Biochemist: The target is an Fe-S metabolism associated domain-containing protein from Cyanobacteriota.

Its sequence is: MSSSIDSLPPNLAKIVQRFKRATDPKRRYEQLIWYGQRLKEFPADDKLPENKVPGCVSQVYVIANLEDGKVVFQGDSDSQLTKGLVGLLIEGLNGLTSNEIVQLTPDFIQETGLNVSLTPSRANGFYNIFKTMQKKALECQPPTDE

The starting minibinder is: SSAYRLIERMLADAPIISPSTRREIRRLIREAGDDKRAIDRALKRIRRVLERDMRRRGLEGSKEYKEALLLLEAIRKYFMQ

Backbone model:
Amino acid sequence: MSSSIDSLPPNLAKIVQRFKRATDPKRRYEQLIWYGQRLKEFPADDKLPENKVPGCVSQVYVIANLEDGKVVFQGDSDSQLTKGLVGLLIEGLNGLTSNEIVQLTPDFIQETGLNVSLTPSRANGFYNIFKTMQKKALECQPPTDE
Amino acid sequence: SSAYRLIERMLADAPIISPSTRREIRRLIREAGDDKRAIDRALKRIRRVLERDMRRRGLEGSKEYKEALLLLEAIRKYFMQ
């Protein structure tokens, strides 16, 4: 069936498989609430325009830092479902190198089935959060050879 | 309360809900405070208020309204565990 899950980072692969098993939309929303409620408090000083995710109906903030060569994200949203999507992605991507994050393709989003369970605008927001996280991870990298 | 914050975020997810219904929902969950039984009763009442808003406006087929109802039930399950 899909070989893309086998190539995913381990934490992200586990999350994708969890959503694939939860085909009932009610179950998927339960999982999203759980991921959202796991988010740590977002630093108020970092709620800045440059940290806001574009193309989302709700307000979404994401920051990234390097800790021992690994990317650590923090994020928040004023919307319950979007907060869950941020939490899901942080759980899946935290601890990876910037290169590992930047090289991921968005194909895993379809594997979760959330693109079908969510409204089109929220599914697009999920994609935009992921793209913004890749951008933030790239910005954490030292400049490459000029 | 934490229930109040979750309901506020649910309302942000669901702009389709009418303004008067939003006010009633906020009142119900605020009155429940932090008591688990009161929160459960409030969440059940909120479901009925949402269903009434949905029916009055002919929105039974709306994916956005269906999403709001599913989210409400997921919030209830989260608190009642």

Structural biologist: All the structures and binding effects we discuss are computed predictions, not laboratory measurements.

Biochemist: The first candidate is K77S. What does the lysine touch, and how does serine compare?

Structural biologist: Lys77, on the binder's fourth helix, forms a salt bridge with the target's Glu30. The mutation is predicted to boost binding, making this candidate the incumbent. Ser77 hydrogen-bonds to target Lys26 and Glu30, while binder Leu70 gains contact with target Pro25. A small hydroxyl probably suits these oppositely charged neighbours because it can partner either one.

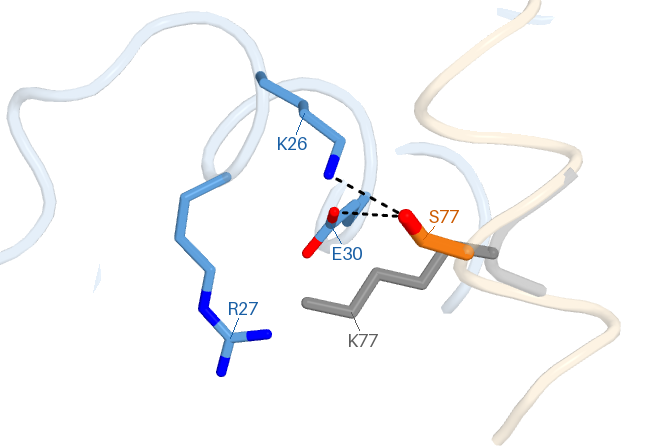
K77S beside target Lys26 and Glu30, with the old side chain gray, the new one orange and target residues blue. Dashes in these pictures mark polar contacts in a single prediction; some don't hold up in repeat predictions, and the text doesn't count them.

Biochemist: With Ser77 in place, what about L71K?

Structural biologist: Leu71 nestles among the target's Tyr29, Ile33, Gln80 and Leu81. Predicted affinity falls sharply, so leucine stays. No reliable bound arrangement emerges, but burying a charge in this largely nonpolar patch is likely to be costly.

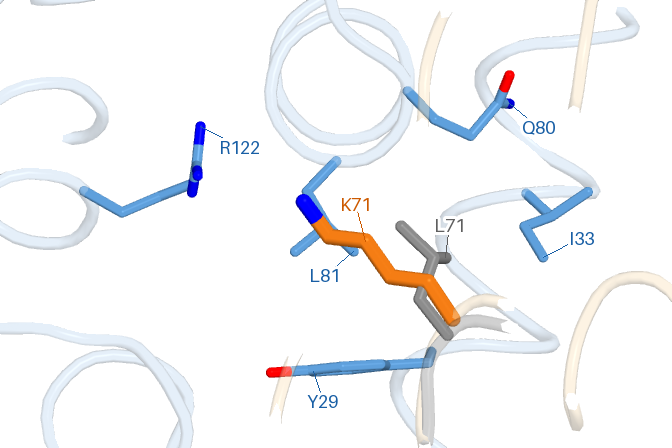
L71K laid onto the incumbent's pose, among target Tyr29, Ile33, Gln80 and Leu81.

Biochemist: What does A12S do on the first helix?

Structural biologist: Ala12 rests against target Ser79. The candidate ranks about level with the incumbent, which is retained. Ser12 hydrogen-bonds to the backbone of target Asp78, perhaps gaining only enough to repay the cost of taking its hydroxyl out of water.

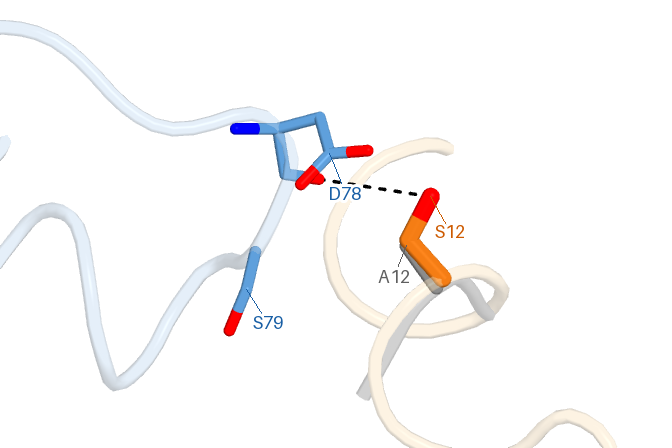
A12S next to target Asp78 and Ser79.

Biochemist: And R9Y, on the same helix?

Structural biologist: Arg9 hydrogen-bonds to the target's Gln37 and Gln80 and lies along Asp78, Ser79 and the similarly charged Lys83. Its backbone also bonds to that of Gln80. Tyrosine ranks far lower and is not kept. Most packing and the backbone bond survive, and binder Leu6 adds a backbone bond to Gln80, but arginine's side-chain hydrogen bonds vanish. A rigid ring presumably cannot reproduce that flexible polar reach.

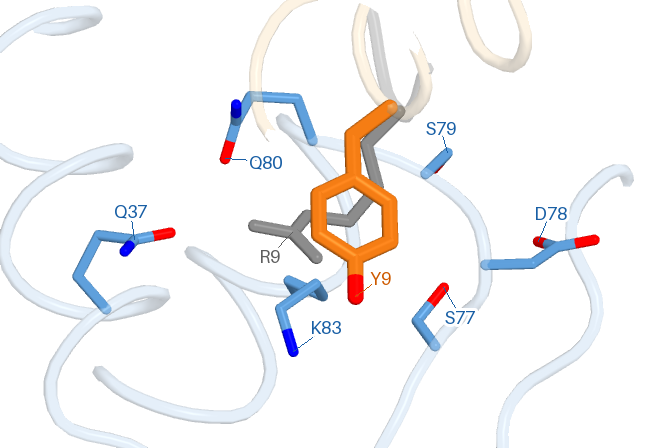
R9Y with target Gln37, Asp78, Ser79, Gln80 and Lys83.

Biochemist: How does the pair L6A/K63R fare?

Structural biologist: Leu6 touches target Gln37 and Gln80, and Lys63 touches target Thr119. Predicted affinity is essentially unchanged, and neither mutation is carried forward. Ala6 only grazes Gln80, Arg63 skims the target from Val116 to Thr119, and binder Ala12 loses contact with target Ser79. Both substitutions may be tolerated, or their effects may cancel.

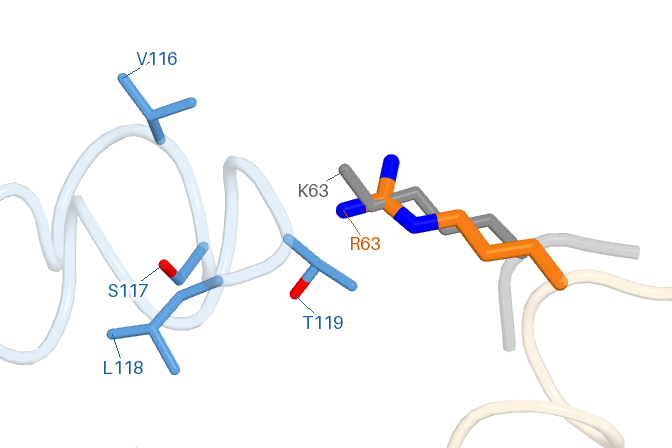
K63R near target Val116, Ser117, Leu118 and Thr119.

Biochemist: What happens with D13Y?

Structural biologist: Asp13 hydrogen-bonds to the target's Ser79 and the backbone of Gln80 and Leu81, and forms a salt bridge with Arg122. The modelled interaction gets much weaker, so aspartate remains. The candidate cannot be placed with confidence. I infer that a compact carboxylate fits this cluster of hydrogen-bond donors in a way a bulky, neutral ring cannot.

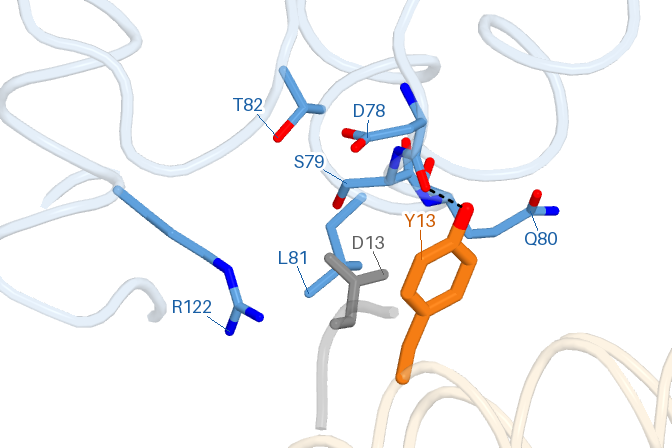
D13Y with target Ser79, Gln80, Leu81 and Arg122.

Biochemist: How about I75L?

Structural biologist: Ile75 leans on target Ile33. The ranking hardly moves, and the incumbent stands. Leu75 keeps that contact and also reaches target Gln80, suggesting that either hydrophobic shape covers this spot adequately.

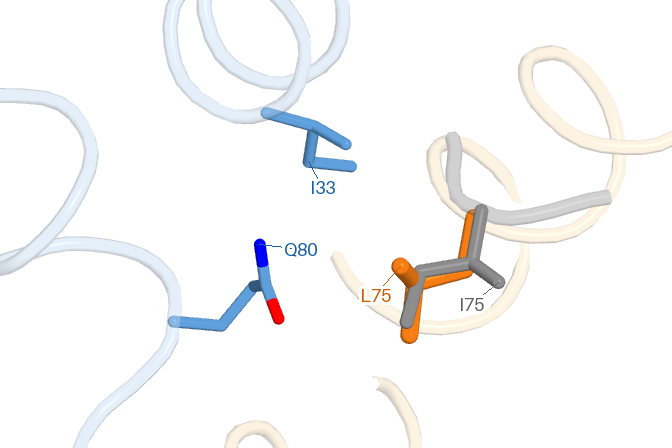
I75L beside target Ile33 and Gln80.

Biochemist: What comes of R9K/A74L?

Structural biologist: Arg9 links the target's Gln37 and Gln80, while Ala74 sits against its Tyr29 and Glu30. Predicted affinity is far lower, and both mutations are dropped. There is no dependable pose to inspect. Lysine keeps the charge without arginine's broad hydrogen-bonding head, and leucine might crowd the target helix, but their contributions cannot be separated.

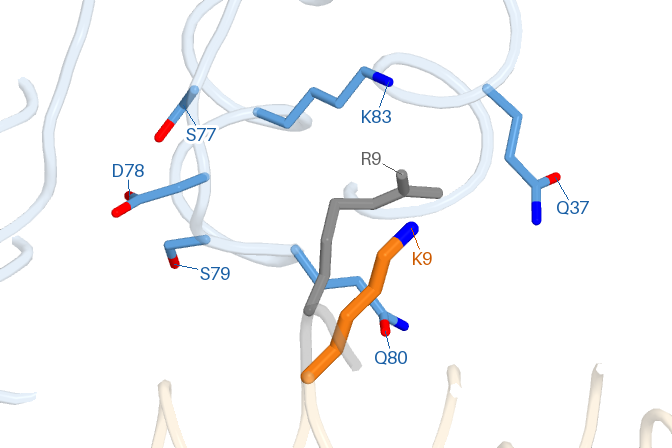
R9K with target Gln37, Asp78, Ser79 and Gln80.

Biochemist: And S2L/K63P?

Structural biologist: Ser2 has no consistent partner on the target, and Lys63 meets target Thr119. This candidate ranks higher and becomes the incumbent. Leu2 just brushes target Gln37, and Pro63 scarcely reaches Thr119. Elsewhere, binder Glu67 gains a hydrogen bond to Thr119, while binder Leu6 loosens from Gln37. Proline may subtly reposition the beginning of the fourth helix, though neither mutation can take the credit alone.

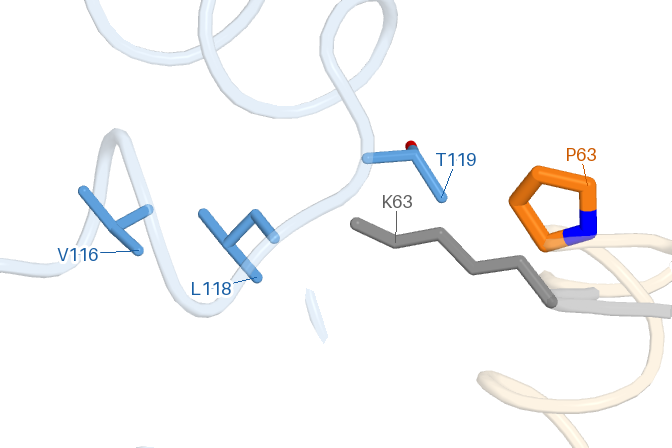
K63P near target Val116, Leu118 and Thr119.

Biochemist: On that background, what does R9E/I75V do?

Structural biologist: Arg9 still bonds to target Gln37 and Gln80, and Ile75 covers target Ile33. The pair is predicted to diminish binding and is set aside. Glu9 instead hydrogen-bonds to the target's Ser79 and the backbone of Gln80 and Leu81, and pairs with Arg122. Binder Ala12 and Asp13 lose Ser79, while binder Leu2 and Arg5 settle against Gln80. This suggests the first helix shifts as glutamate competes for Asp13's site. Val75 hardly reaches Ile33, which may also contribute.

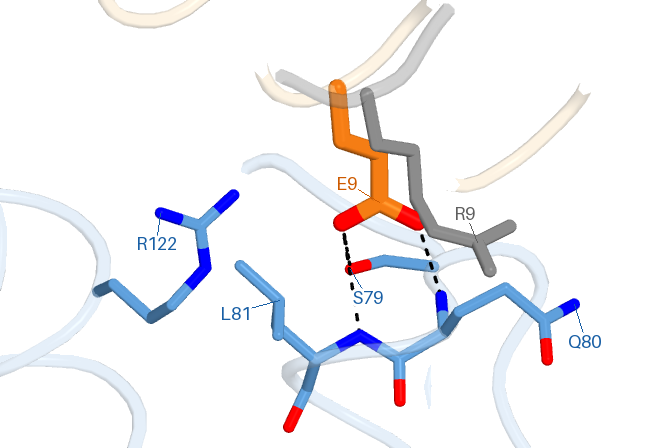
R9E with the old binder laid onto the new pose, beside target Ser79, Gln80, Leu81 and Arg122.

Biochemist: How does P63R/E67V compare?

Structural biologist: Pro63 grazes target Thr119. Glu67 hydrogen-bonds to that threonine, touches the target's Tyr29 and Leu81, and forms a salt bridge with its Arg122. Predicted affinity falls, so the incumbent holds. Arg63 bonds to the target backbone at Val116 and Leu118, but Val67 retains only Tyr29. Losing glutamate's polar network is a plausible cause, although removing proline could matter too.

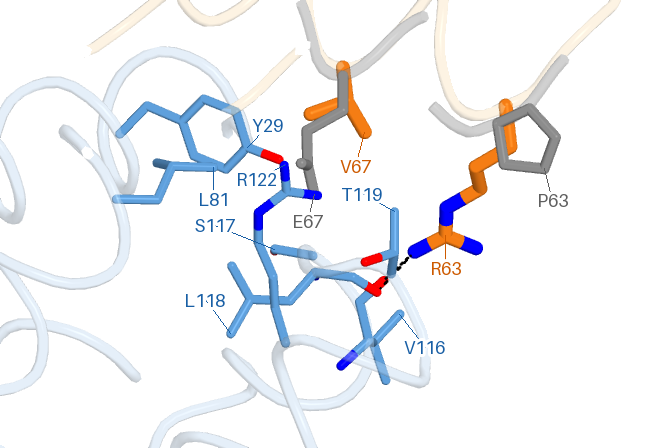
P63R/E67V with target Tyr29, Val116, Leu118, Thr119 and Arg122.

Biochemist: What about R9H?

Structural biologist: Arg9 runs along the target's Asp78 and Ser79 and reaches Gln37, Gln80 and Lys83. With histidine, the modelled interaction gets far weaker, and arginine stays. His9 still hydrogen-bonds to Gln80 but loses Gln37 and Lys83, probably because the ring is too short to span the site.

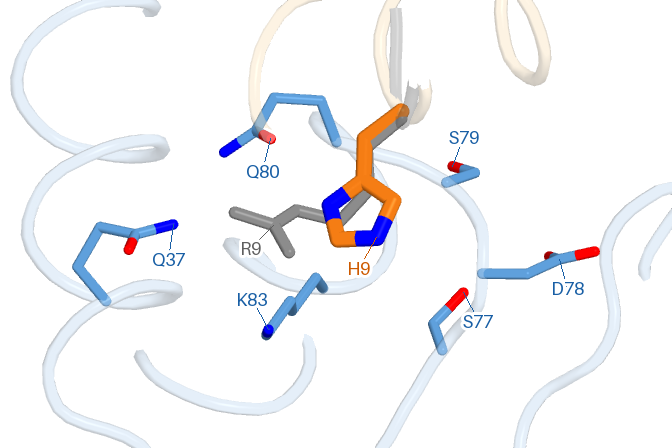
R9H among target Gln37, Ser79, Gln80 and Lys83.

Biochemist: What is the effect of L6G?

Structural biologist: In the incumbent, Leu6 makes only glancing contact with target Ile33, Gln37 and Gln80. Glycine ranks lower and is not adopted. Gly6 skims Gln80, binder Arg9 loses its side-chain hydrogen bonds to those glutamines, and binder Glu67 loses a bond to target Thr119. Since alanine was tolerated in an earlier pair, glycine's tendency to loosen a helix seems a likelier explanation than lost bulk alone.

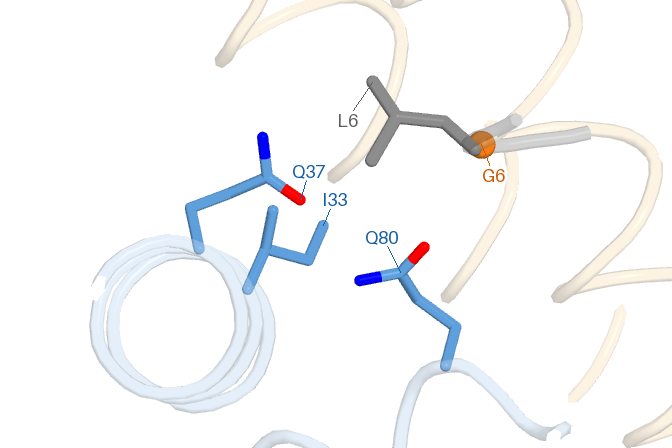
L6G beside target Ile33, Gln37 and Gln80.

Biochemist: And R9Q?

Structural biologist: This replaces the arginine joining target Gln37 and Gln80. Predicted affinity is lower, leaving the incumbent in place. Gln9 keeps hydrogen bonds to Gln80, and the backbone of binder Leu6 gains one, but contacts with target Gln37, Asp78 and Lys83 disappear. A flexible amide seems to do only part of arginine's job.

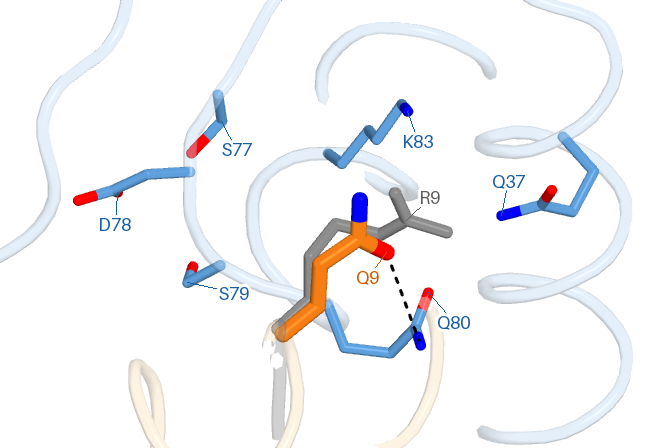
R9Q with target Gln37, Asp78, Gln80 and Lys83.

Biochemist: How does L70I/F79L turn out?

Structural biologist: Leu70 lies against the target's Pro25, Lys26 and Tyr29, whereas Phe79 makes no lasting contact with the target. Predicted affinity rises, and both mutations enter the incumbent. Ile70 touches the same residues and Leu79 remains off the interface, so the contacts do not explain the gain or show which mutation supplies it.

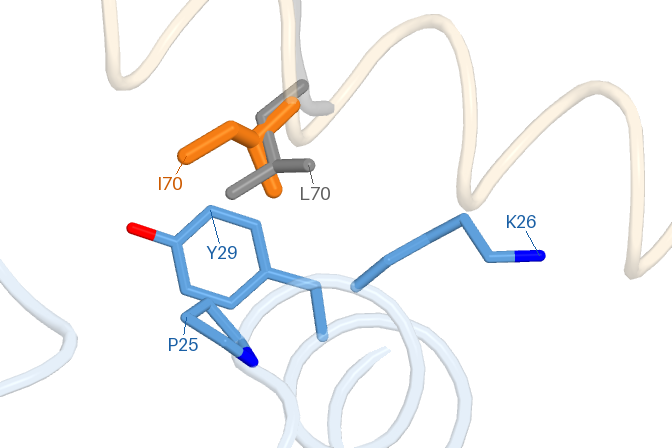
L70I against target Pro25, Lys26 and Tyr29.

Biochemist: What does P63H do from there?

Structural biologist: Pro63 has just its light touch on target Thr119. The modelled interaction gets weaker, so proline is retained. His63 touches Thr119 just as lightly, leaving no explanation in the contacts. Proline's constraint on the backbone may be what counts.

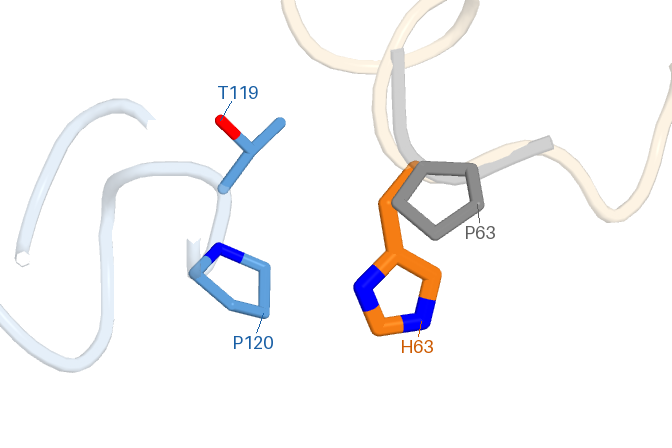
P63H near target Thr119 and Pro120.

Biochemist: And R9D/A74L?

Structural biologist: Arg9 holds its network around target Gln37 and Gln80, and Ala74 faces target Tyr29 and Glu30. The candidate ranks much lower and is discarded. Asp9 hardly reaches Gln80, while Leu74 keeps alanine's partners and adds target Lys26. Binder Ala12 and Asp13 lose packing against target Ser79, and binder Glu67 loses its bond to the backbone of target Thr119. The short acid probably cannot replace arginine, but A74L never appears alone, so its share is unknown.

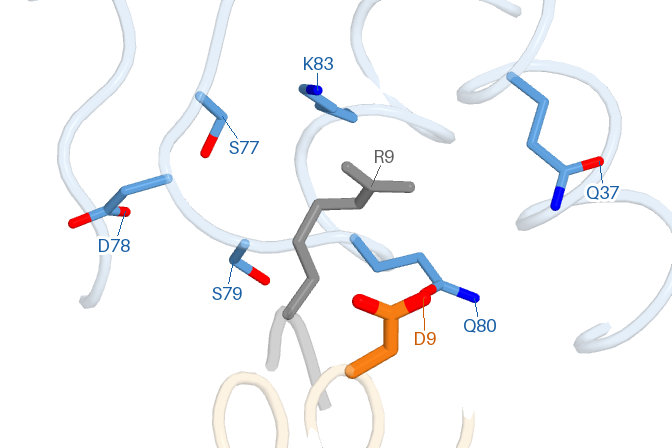
R9D with target Gln37, Asp78, Ser79 and Gln80.

Biochemist: Which candidate ranks highest overall?

Structural biologist: The one carrying S2L/K63P/L70I/K77S/F79L. It ranks far higher than the start, and its interface is predicted with confidence.

Its sequence is: SLAYRLIERMLADAPIISPSTRREIRRLIREAGDDKRAIDRALKRIRRVLERDMRRRGLEGSPEYKEALILLEAIRSYLMQ

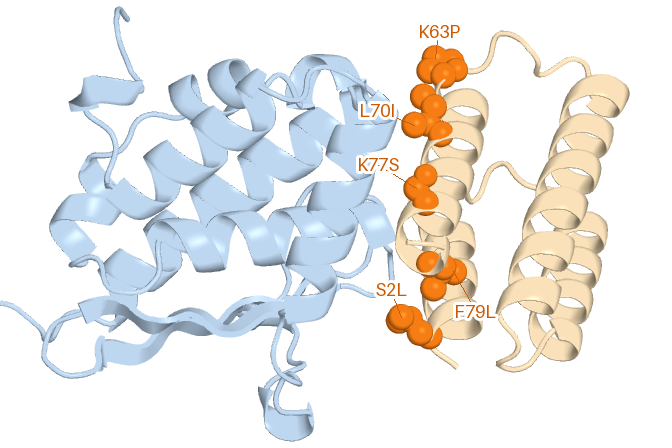
The whole final complex, with the target pale blue, the binder pale orange and side chains that differ from the start as orange spheres.

Biochemist: So what does this target want from a binder?

Structural biologist: On the first helix, the predictions favor precise polar contacts. Arg9 supplies a long hydrogen-bonding side chain for target Gln37 and Gln80, and Asp13 a compact carboxylate for target Ser79, the adjoining backbone and Arg122.

On the fourth helix, they favor a hydrophobic face of Ile70, Leu71, Ala74, Ile75 and Tyr78 over the target patch around Tyr29, Ile33 and Leu81. Polar residues flank that face: acidic Glu67 for target Thr119 and Arg122, and small Ser77 for target Lys26 and Glu30. Proline is preferred to histidine at binder position 63, despite little direct contact.

The predictions argue against rings or shorter side chains at binder position 9, a bulky neutral residue at 13, a buried lysine at 71 and glycine at 6. They also caution against valuing an added contact for its own sake, since those at positions 12 and 75 leave predicted affinity about where it is.